Side-chain preferences of a nanobody directed at a bacterial metal-dependent transcriptional regulator

A tyrosine in a loop distinguished the site on the target, a bacterial metal-dependent transcriptional regulator. It offered an aromatic ring and a hydroxyl group beside a helix bearing threonines and charged residues. The binder was a nanobody of 116 residues. Binding was never measured, and all structures and outcomes were computed predictions.

Target sequence: MVENRLSSGLEDYLECIYNNIQNKGSVKAIDISRELNVSRASVTDALKRLASKGYISYERYGKINLLDTGIEKSQTVIEKHQILTTFFEKILKLSKKEATENACRIEHVITENAFTQLKRFLND

Starting nanobody sequence: QLQLVESGGGLVQAGGSLRLSCTASGSAYLMGWFRQGPGKEREFVAVINLNSGKTYYVDSVKGRFTISRDNAKNTLYLQMNSLKSEDTAVYYCAAFDWDSMDWKYWGKGTRVTVSS

The two are predicted to dock like this:
């Protein structure tokens, strides 16, 4: 059985792609490289992996587009980030910096049931 | 659990055509085709959003392959035209699972061999 789950690193790339498309209408490899503080070669490898896993469409020198799978995955990761940040900041009284840091670490690995229960706790 | 069964693979000469079929035991909203060539990793080929009808293809098959579905028969198709030797692979039908946000459901694959 081929492993099909995205790594936390690839989810970070996908989120970066999503945010840039939403904010700027498009995304460039150099912007991803700068935002994630990684080499252009690492960006190219990540784009190829995301494409081969069916989350983006990408060809060498071509446009980067999100597939519907990529949109849904990105939106879910972003929602998890927002809910986790709120929990750490509002309930646990962490600084914004520490709340964001922990949200980034946890958003990729929290189970769906745990996330659902967390949302219920926050009255969603 | 959603079960997927592919059929339609075989041996075909370069330039020829083949249609792959995939029957599903239930409903899905995002379905696609992947392929794995000899000694290579499985790679995305095409996807269809069954609600909107929107499709995407990897560039190497664009204009040659068409993904479609017969909703009445719950069957996904991949029409493959102008086949090339590089298209030789085991082709897998897959369905995206919204709960896990992963390509979770896979068929066993159907082999396509393109001879020169």
């Amino acid at each position: 059985m081929v492993e099909n789950r995205l790594s936390s690193g690839l989810e970070d790339y996908l989120e970066c792609i999503y945010n840039n498309i939403q904010n700027k209408g498009s995304v460039k490899a150099i912007d991803i490289s700068r935002e994630l503080n990684v080499s252009r070669a690492s960006v190219t490898d990540a784009l190829k992996r995301l494409a081969s896993k069916g989350y983006i469409s990408y060809e060498r020198y071509g446009k980067i587009n999100l597939l519907d799978t990529g949109i849904e995955k990105s939106q879910t990761v972003i929602e998890k980030h927002q809910i986790l940040t709120t929990f750490f900041e509002k309930i646990l009284k962490l600084s914004k910096k520490e709340a964001t840091e922990n949200a980034c670490r946890i958003e990729h690995v929290i189970t769906e049931n745990a996330f659902t229960q967390l949302k219920r706790f926050l009255n969603d | 659990q959603l079960q997927l069964v592919e059929s339609g693979g075989g041996l075909v000469q370069a330039g020829g055509s083949l249609r792959l079929s995939c029957t599903a035991s239930g409903s899905a909203y995002l379905m696609g085709w992947f392929r794995q060539g000899p000694g290579k990793e499985r790679e995305f080929v095409a996807v269809i959003n069954l609600n909107s009808g929107k499709t995407y293809y990897v560039d190497s098959v664009k204009g040659r392959f068409t993904i479609s579905r017969d909703n009445a028969k719950n069957t996904l198709y991949l029409q493959m035209n102008s086949l090339k030797s590089e298209d030789t692979a085991v082709y897998y039908c897959a369905a995206f699972d919204w709960d896990s946000m992963d390509w979770k459901y896979w068929g066993k694959g159907t082999r396509v061999t393109v001879s020169s």

Residues were numbered sequentially along each chain, without an antibody numbering scheme. In the starting model, binder Phe96 and Trp103 lay against that tyrosine, Tyr55, and against target Thr69. Binder Phe44 formed a backbone hydrogen bond with target Ser52, while binder Lys54 paired with target Asp68. Each trial mutated the best design so far, termed the baseline.

In the first trial, the Asp102Gln variant showed reduced predicted binding. The aspartate had rested against target Arg5, hydrogen bonded to Tyr55 and formed a salt bridge with Lys73. Glutamine removed the charge and lengthened the side chain, but the variant could not be placed reliably, so no single contact could be blamed.

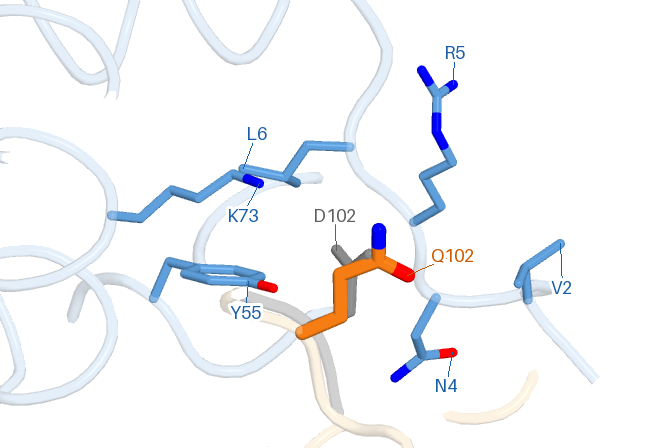
Asp102Gln is shown with the old side chain in gray, the new one in orange and target residues, including Arg5, Tyr55 and Lys73, in blue. Here and below, any dashes link polar atoms that lie close in one sampled model; the text follows the consensus of the predictions, so the two can differ.

For Ser100Leu, the computed verdict was an impaired binder. The serine had only grazed target Lys73, and the variant's position on the target was uncertain. A bulkier side chain may have disturbed the binder's loop, although the contacts did not establish this.

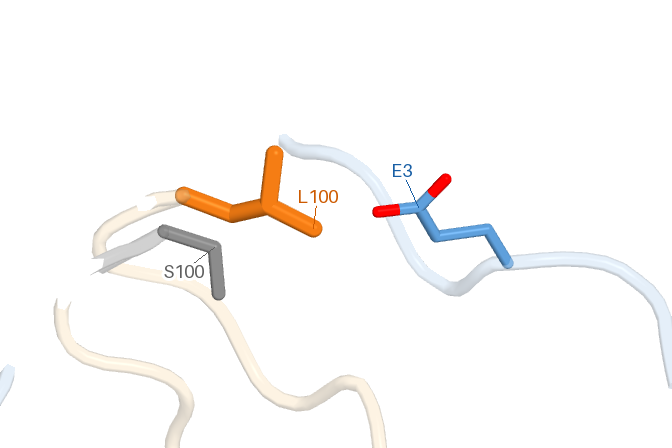
Ser100Leu is shown with target Glu3.

Modelling Tyr56Phe suggested poorer binding. The binder's tyrosine had leaned on target Leu67, and no dependable arrangement emerged with phenylalanine. Since only the hydroxyl was removed, that group apparently mattered, though no hydrogen bond to the target accounted for its role.

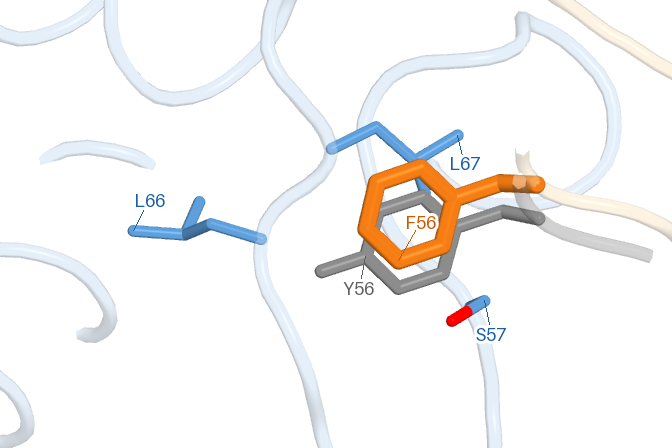
Tyr56Phe is shown with target Ser57, Leu66 and Leu67.

In the Asp102Tyr variant, the binder's predicted hold was about the same. Tyrosine still met target Arg5 but gave up the bonds to Tyr55 and Lys73, and binder Met101 lost its backbone hydrogen bond to Lys73. The salt bridge thus seemed dispensable, perhaps because a ring against arginine compensated in a way glutamine could not. The starting design remained the baseline.

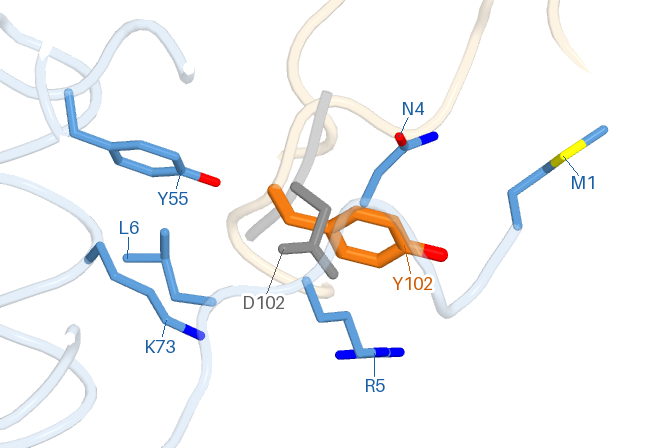
Asp102Tyr is shown with target Arg5, Tyr55 and Lys73.

With Met101Tyr, the binder was predicted to hold the target more firmly. Like methionine, tyrosine lay across target Glu72, Lys73 and Thr76 and made a backbone hydrogen bond to Lys73. With the partners unchanged, the gain plausibly came from a broad, rigid ring covering this helical surface better than a flexible chain. This variant became the baseline.

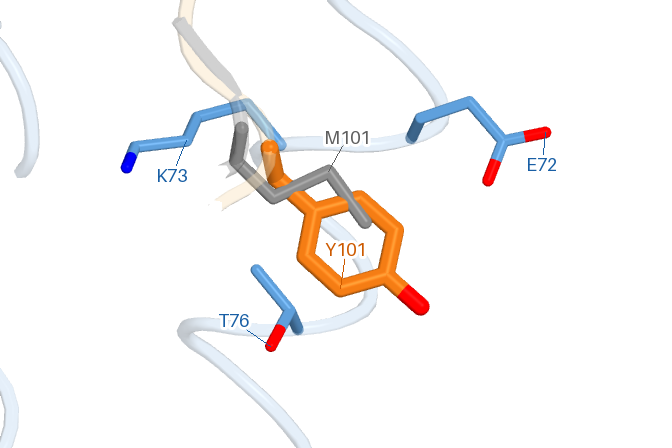
Met101Tyr is shown with target Glu72, Lys73 and Thr76.

The variant combining Leu30Phe and Tyr101Asp showed greatly reduced predicted binding. Binder Leu30 had contacted target Asp68 and Thr69, and Tyr101 had covered the adjoining stretch of helix; neither replacement could be located with confidence. Aspartate may have sacrificed packing while bringing negative charge near target Glu72, but this trial did not separate the two mutations.

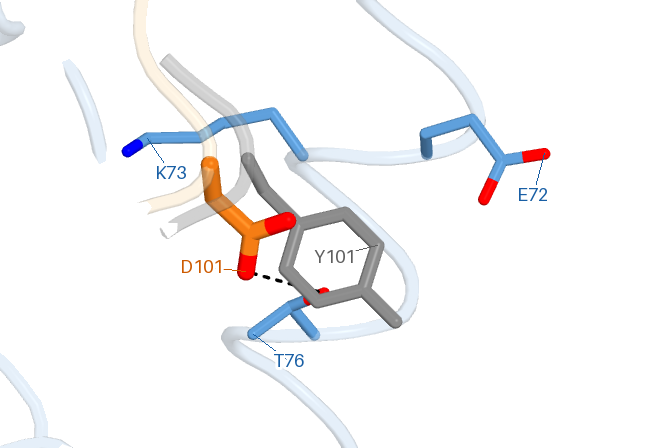
Tyr101Asp is shown with target Glu72, Lys73 and Thr76.

For Val47Glu with Tyr56Phe, the computed verdict was a severely impaired binder. Binder Val47 had brushed target Leu67, while Tyr56 had lain against Ser57 and Leu67. The variant's placement was unreliable. A carboxylate beside the nonpolar leucine could have compounded the cost already seen for Tyr56Phe, although Val47Glu was never tested alone.

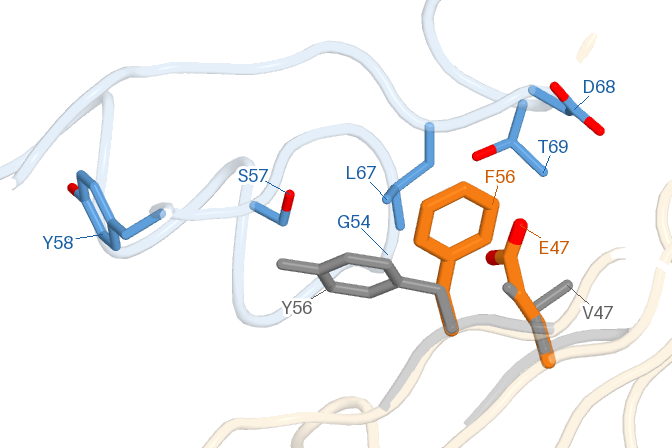
Val47Glu and Tyr56Phe are overlaid on the baseline's pose, with target Ser57, Leu67 and Asp68.

Modelling Asp102Trp suggested essentially unchanged binding. The indole settled against target Asn4 and Arg5, the salt bridge to Lys73 disappeared, and binder Trp98 gained contact with target Glu72. Aromatic packing again appeared to offset a lost charge pair, and the baseline kept its aspartate.

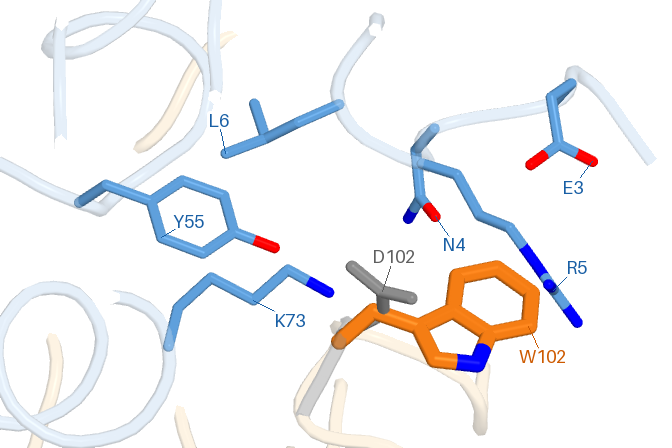
Asp102Trp is shown with target Asn4, Arg5, Tyr55 and Lys73.

In the Leu30Phe variant, the predicted hold was weaker. Phenylalanine retained target Asp68 and Thr69 and also reached Glu72. Elsewhere, binder Glu41 gained a salt bridge with target Arg49, and binder Trp98 met Glu72. However, hydrogen bonds were lost from binder Asn49 to target Asp68 and from binder Trp103 to the backbone of target Gly54. The larger ring may have shifted the interface at the expense of these bonds.

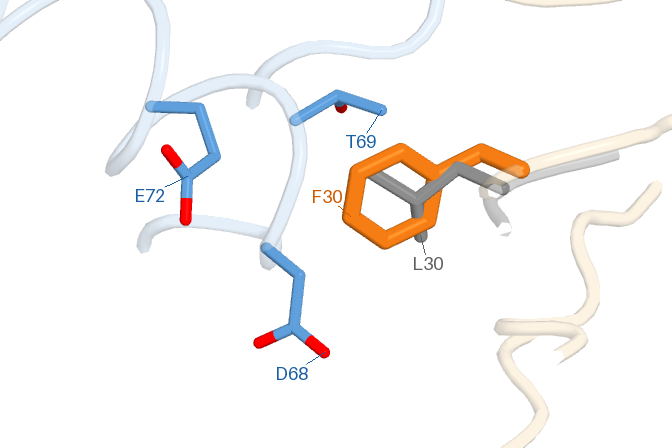
Leu30Phe is shown with target Asp68, Thr69 and Glu72.

With Tyr56Asn and Tyr101Glu, the binder was predicted to hold the target far less firmly. The pair removed one ring from target Ser57 and Leu67 and another from the helix, leaving no trustworthy model of the complex. Lost packing and repulsion from target Glu72 were both plausible causes, but their shares could not be determined.

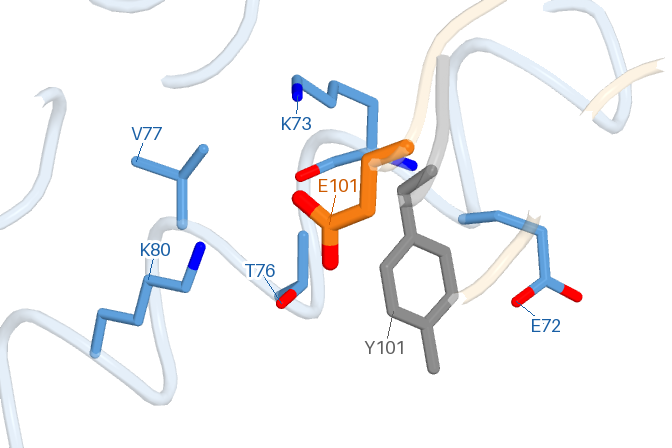
Tyr101Glu is overlaid on the baseline's pose, with target Glu72, Lys73 and Thr76.

The Leu30Ile variant showed improved predicted binding. Isoleucine touched target Asp68 and Thr69 as leucine had, so the contacts alone did not explain the gain. Branching nearer the backbone may have improved the fit without adding the bulk of phenylalanine. Ile30 joined Tyr101 in the baseline.

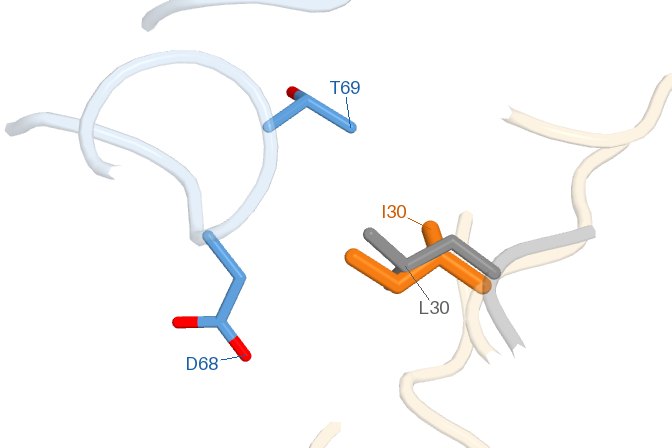
Leu30Ile is shown with target Asp68 and Thr69.

For Asp102Glu, the computed verdict was a roughly equivalent binder. Glutamate preserved the interactions with target Arg5, Tyr55 and Lys73, and reached Leu6, hydrogen bonding to its backbone. It also approached the like charge of target Glu11, while binder Tyr101 lost its backbone bond to Lys73. These effects may have cancelled, and the mutation was not retained.

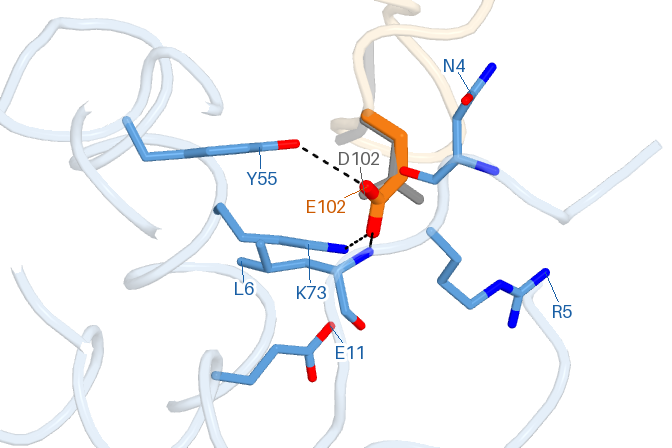
Asp102Glu is shown with target Arg5, Leu6, Glu11, Tyr55 and Lys73.

Modelling Phe96Asp suggested much poorer binding. Phenylalanine had pressed against target Tyr55 and Thr69, whereas the variant had no well-defined placement. A small, charged side chain probably could neither replace the ring's surface nor shed its water cheaply there.

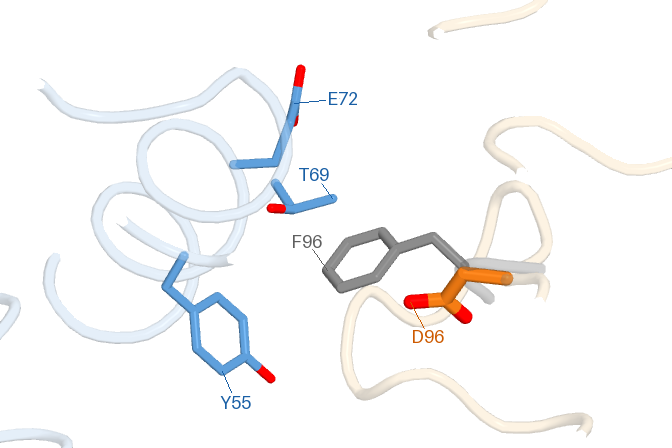
Phe96Asp is shown with target Tyr55, Thr69 and Glu72.

In the variant carrying Tyr101Leu and Asp102Glu, the predicted hold was weaker. Leucine kept tyrosine's contacts with target Glu72, Lys73 and Thr76, and glutamate again reached the backbone of target Leu6 and approached Glu11. Because Asp102Glu alone had made little difference to this baseline, the loss of the ring at binder position 101 was the likelier cause.

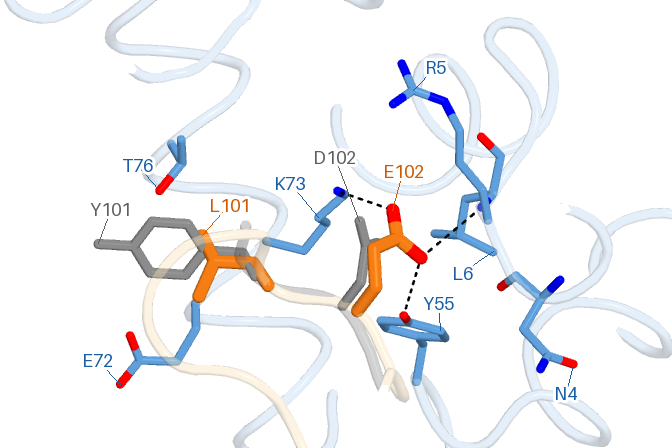
Tyr101Leu and Asp102Glu are shown with target Arg5, Tyr55, Glu72, Lys73 and Thr76.

With Trp103Met, the binder was expected to hold the target much less firmly. Tryptophan had hydrogen bonded to the target backbone at Lys53 and Gly54 while resting against Tyr55 and Thr69. No reliable geometry was obtained for methionine. It offered neither a flat ring nor a side-chain hydrogen bond donor, which suggested that hydrophobicity alone was insufficient.

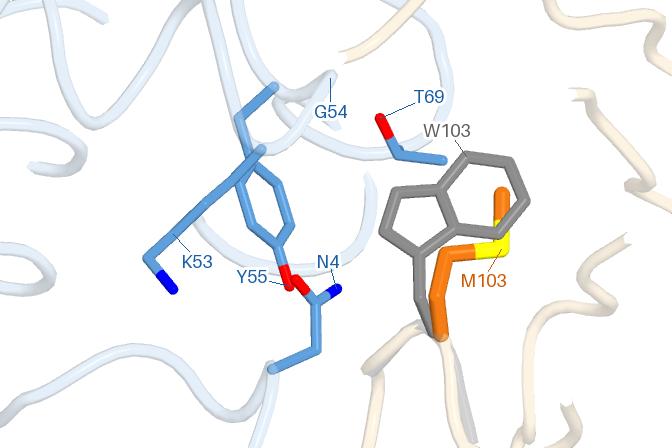
Trp103Met is shown with target Lys53, Gly54, Tyr55 and Thr69.

The variant combining Trp98Lys and Asp99Asn showed improved predicted binding. Before and after, binder residue 98 made no consistent target contact and residue 99 only skimmed target Glu112. Binder Tyr29 gained a hydrogen bond to target Glu72, while Tyr101 lost its backbone bond to target Lys73. The benefit may have arisen indirectly, through loop shape or a more positive charge, and neither mutation could be credited alone. Both entered the baseline.

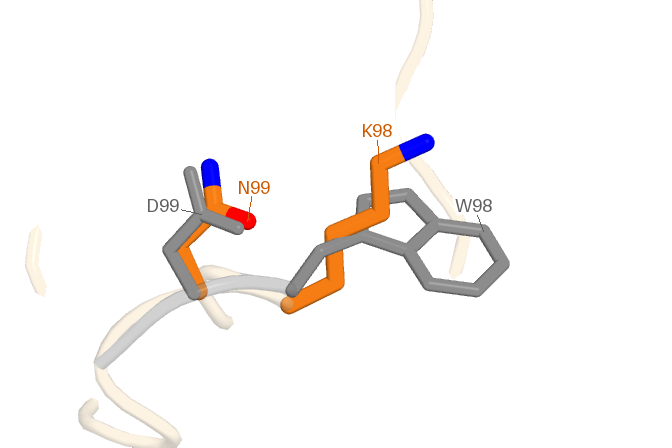
Trp98Lys and Asp99Asn are shown, with no target residue near enough to be drawn.

For Val47Phe with Asp102Tyr, the computed verdict was a binder of similar strength. Phenylalanine turned a marginal contact with target Leu67 into packing against Leu67 and Asp68. Tyrosine lay against target Asn4 and Arg5 without aspartate's polar bonds. Binder Lys54 and Phe96 gained packing with target Asp68 and Glu72, respectively, but binder Ser100 lost a backbone bond to Lys73. The exchange appeared to be even, and neither mutation was kept.

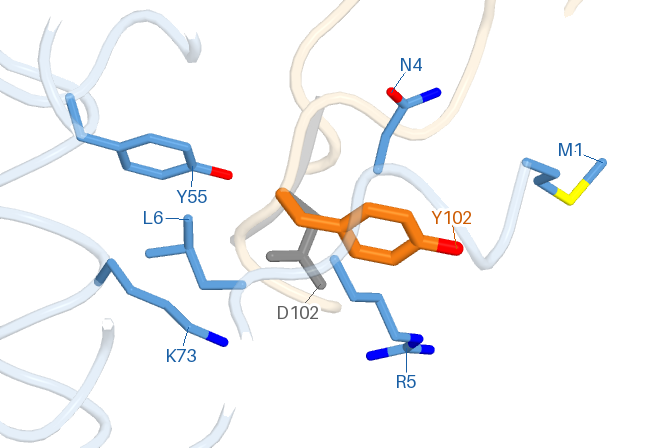
Asp102Tyr is shown with target Asn4, Arg5, Tyr55 and Lys73.

Modelling Tyr29Arg suggested little change in binding. A salt bridge with target Glu72 replaced tyrosine's hydrogen bond and packing with the same residue. The two ways of engaging this carboxylate seemed comparable, and the baseline stood.

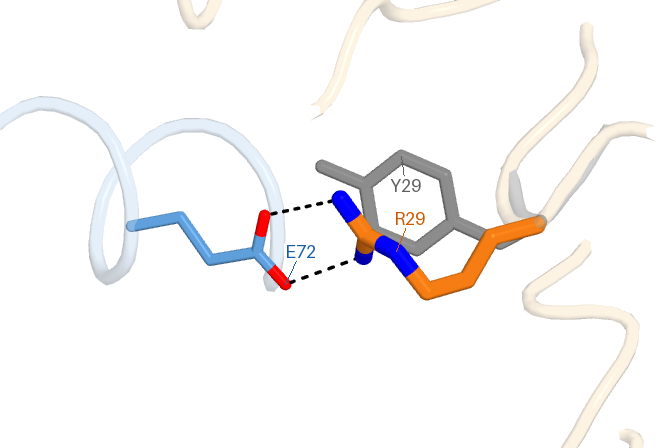
Tyr29Arg is shown with target Glu72.

In the Asn49Tyr variant, the predicted hold was far weaker. Asparagine had hydrogen bonded to target Asp68, whereas tyrosine lay against that residue and bonded to its backbone. Binder Tyr101 gained a backbone bond to target Tyr55, but binder Trp103 lost its bond to target Gly54. As with Leu30Phe, added bulk here may have displaced more valuable interactions.

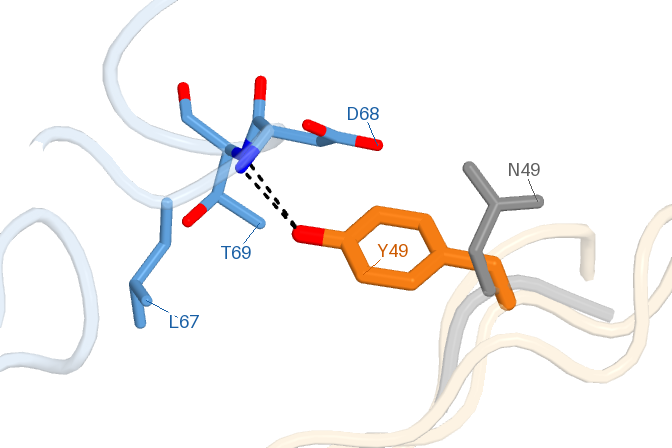
Asn49Tyr is shown with target Leu67, Asp68 and Thr69.

The best design therefore carried Leu30Ile, Trp98Lys, Asp99Asn and Met101Tyr. It was predicted to bind far better than the starting nanobody, and its interface was modelled with confidence.

Final nanobody sequence: QLQLVESGGGLVQAGGSLRLSCTASGSAYIMGWFRQGPGKEREFVAVINLNSGKTYYVDSVKGRFTISRDNAKNTLYLQMNSLKSEDTAVYYCAAFDKNSYDWKYWGKGTRVTVSS

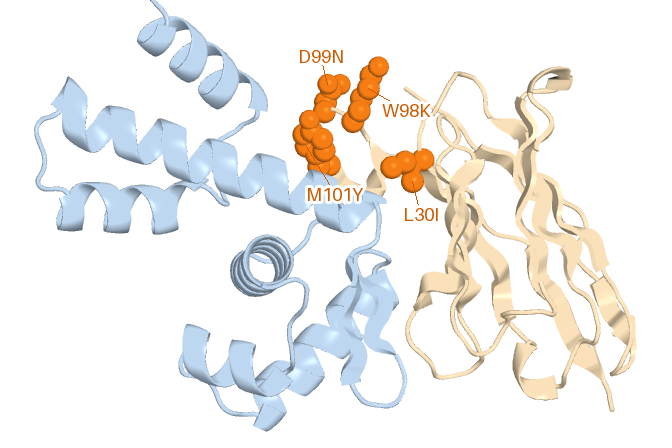
The final complex is shown with the target in pale blue, the binder in pale orange and side chains that differ from the start as orange spheres.

Overall, the predictions favored an aromatic core, with binder Phe96 and Trp103 against target Tyr55 and Thr69, and tyrosines at binder positions 56 and 101 covering target Leu67 and the helix from Glu72 to Thr76, respectively. Near target Asp68, they favored isoleucine at binder position 30 and the small, hydrogen-bonding Asn49. Binder Phe34, Phe44 and Lys54 kept their contacts but were never varied. Binder position 102 accepted an acid or a large aromatic side chain, position 29 accepted tyrosine or arginine, and Lys98 with Asn99 was preferred as a pair despite making almost no contact.

In the binder, the predictions disfavored the rings tried at positions 30 and 49, leucine at 100, glutamine at 102, removal of the Tyr56 hydroxyl and loss of the ring at 96 or 103. Acids at 47 or 101 and leucine at 101 also appeared best avoided, although each was tested only alongside another mutation.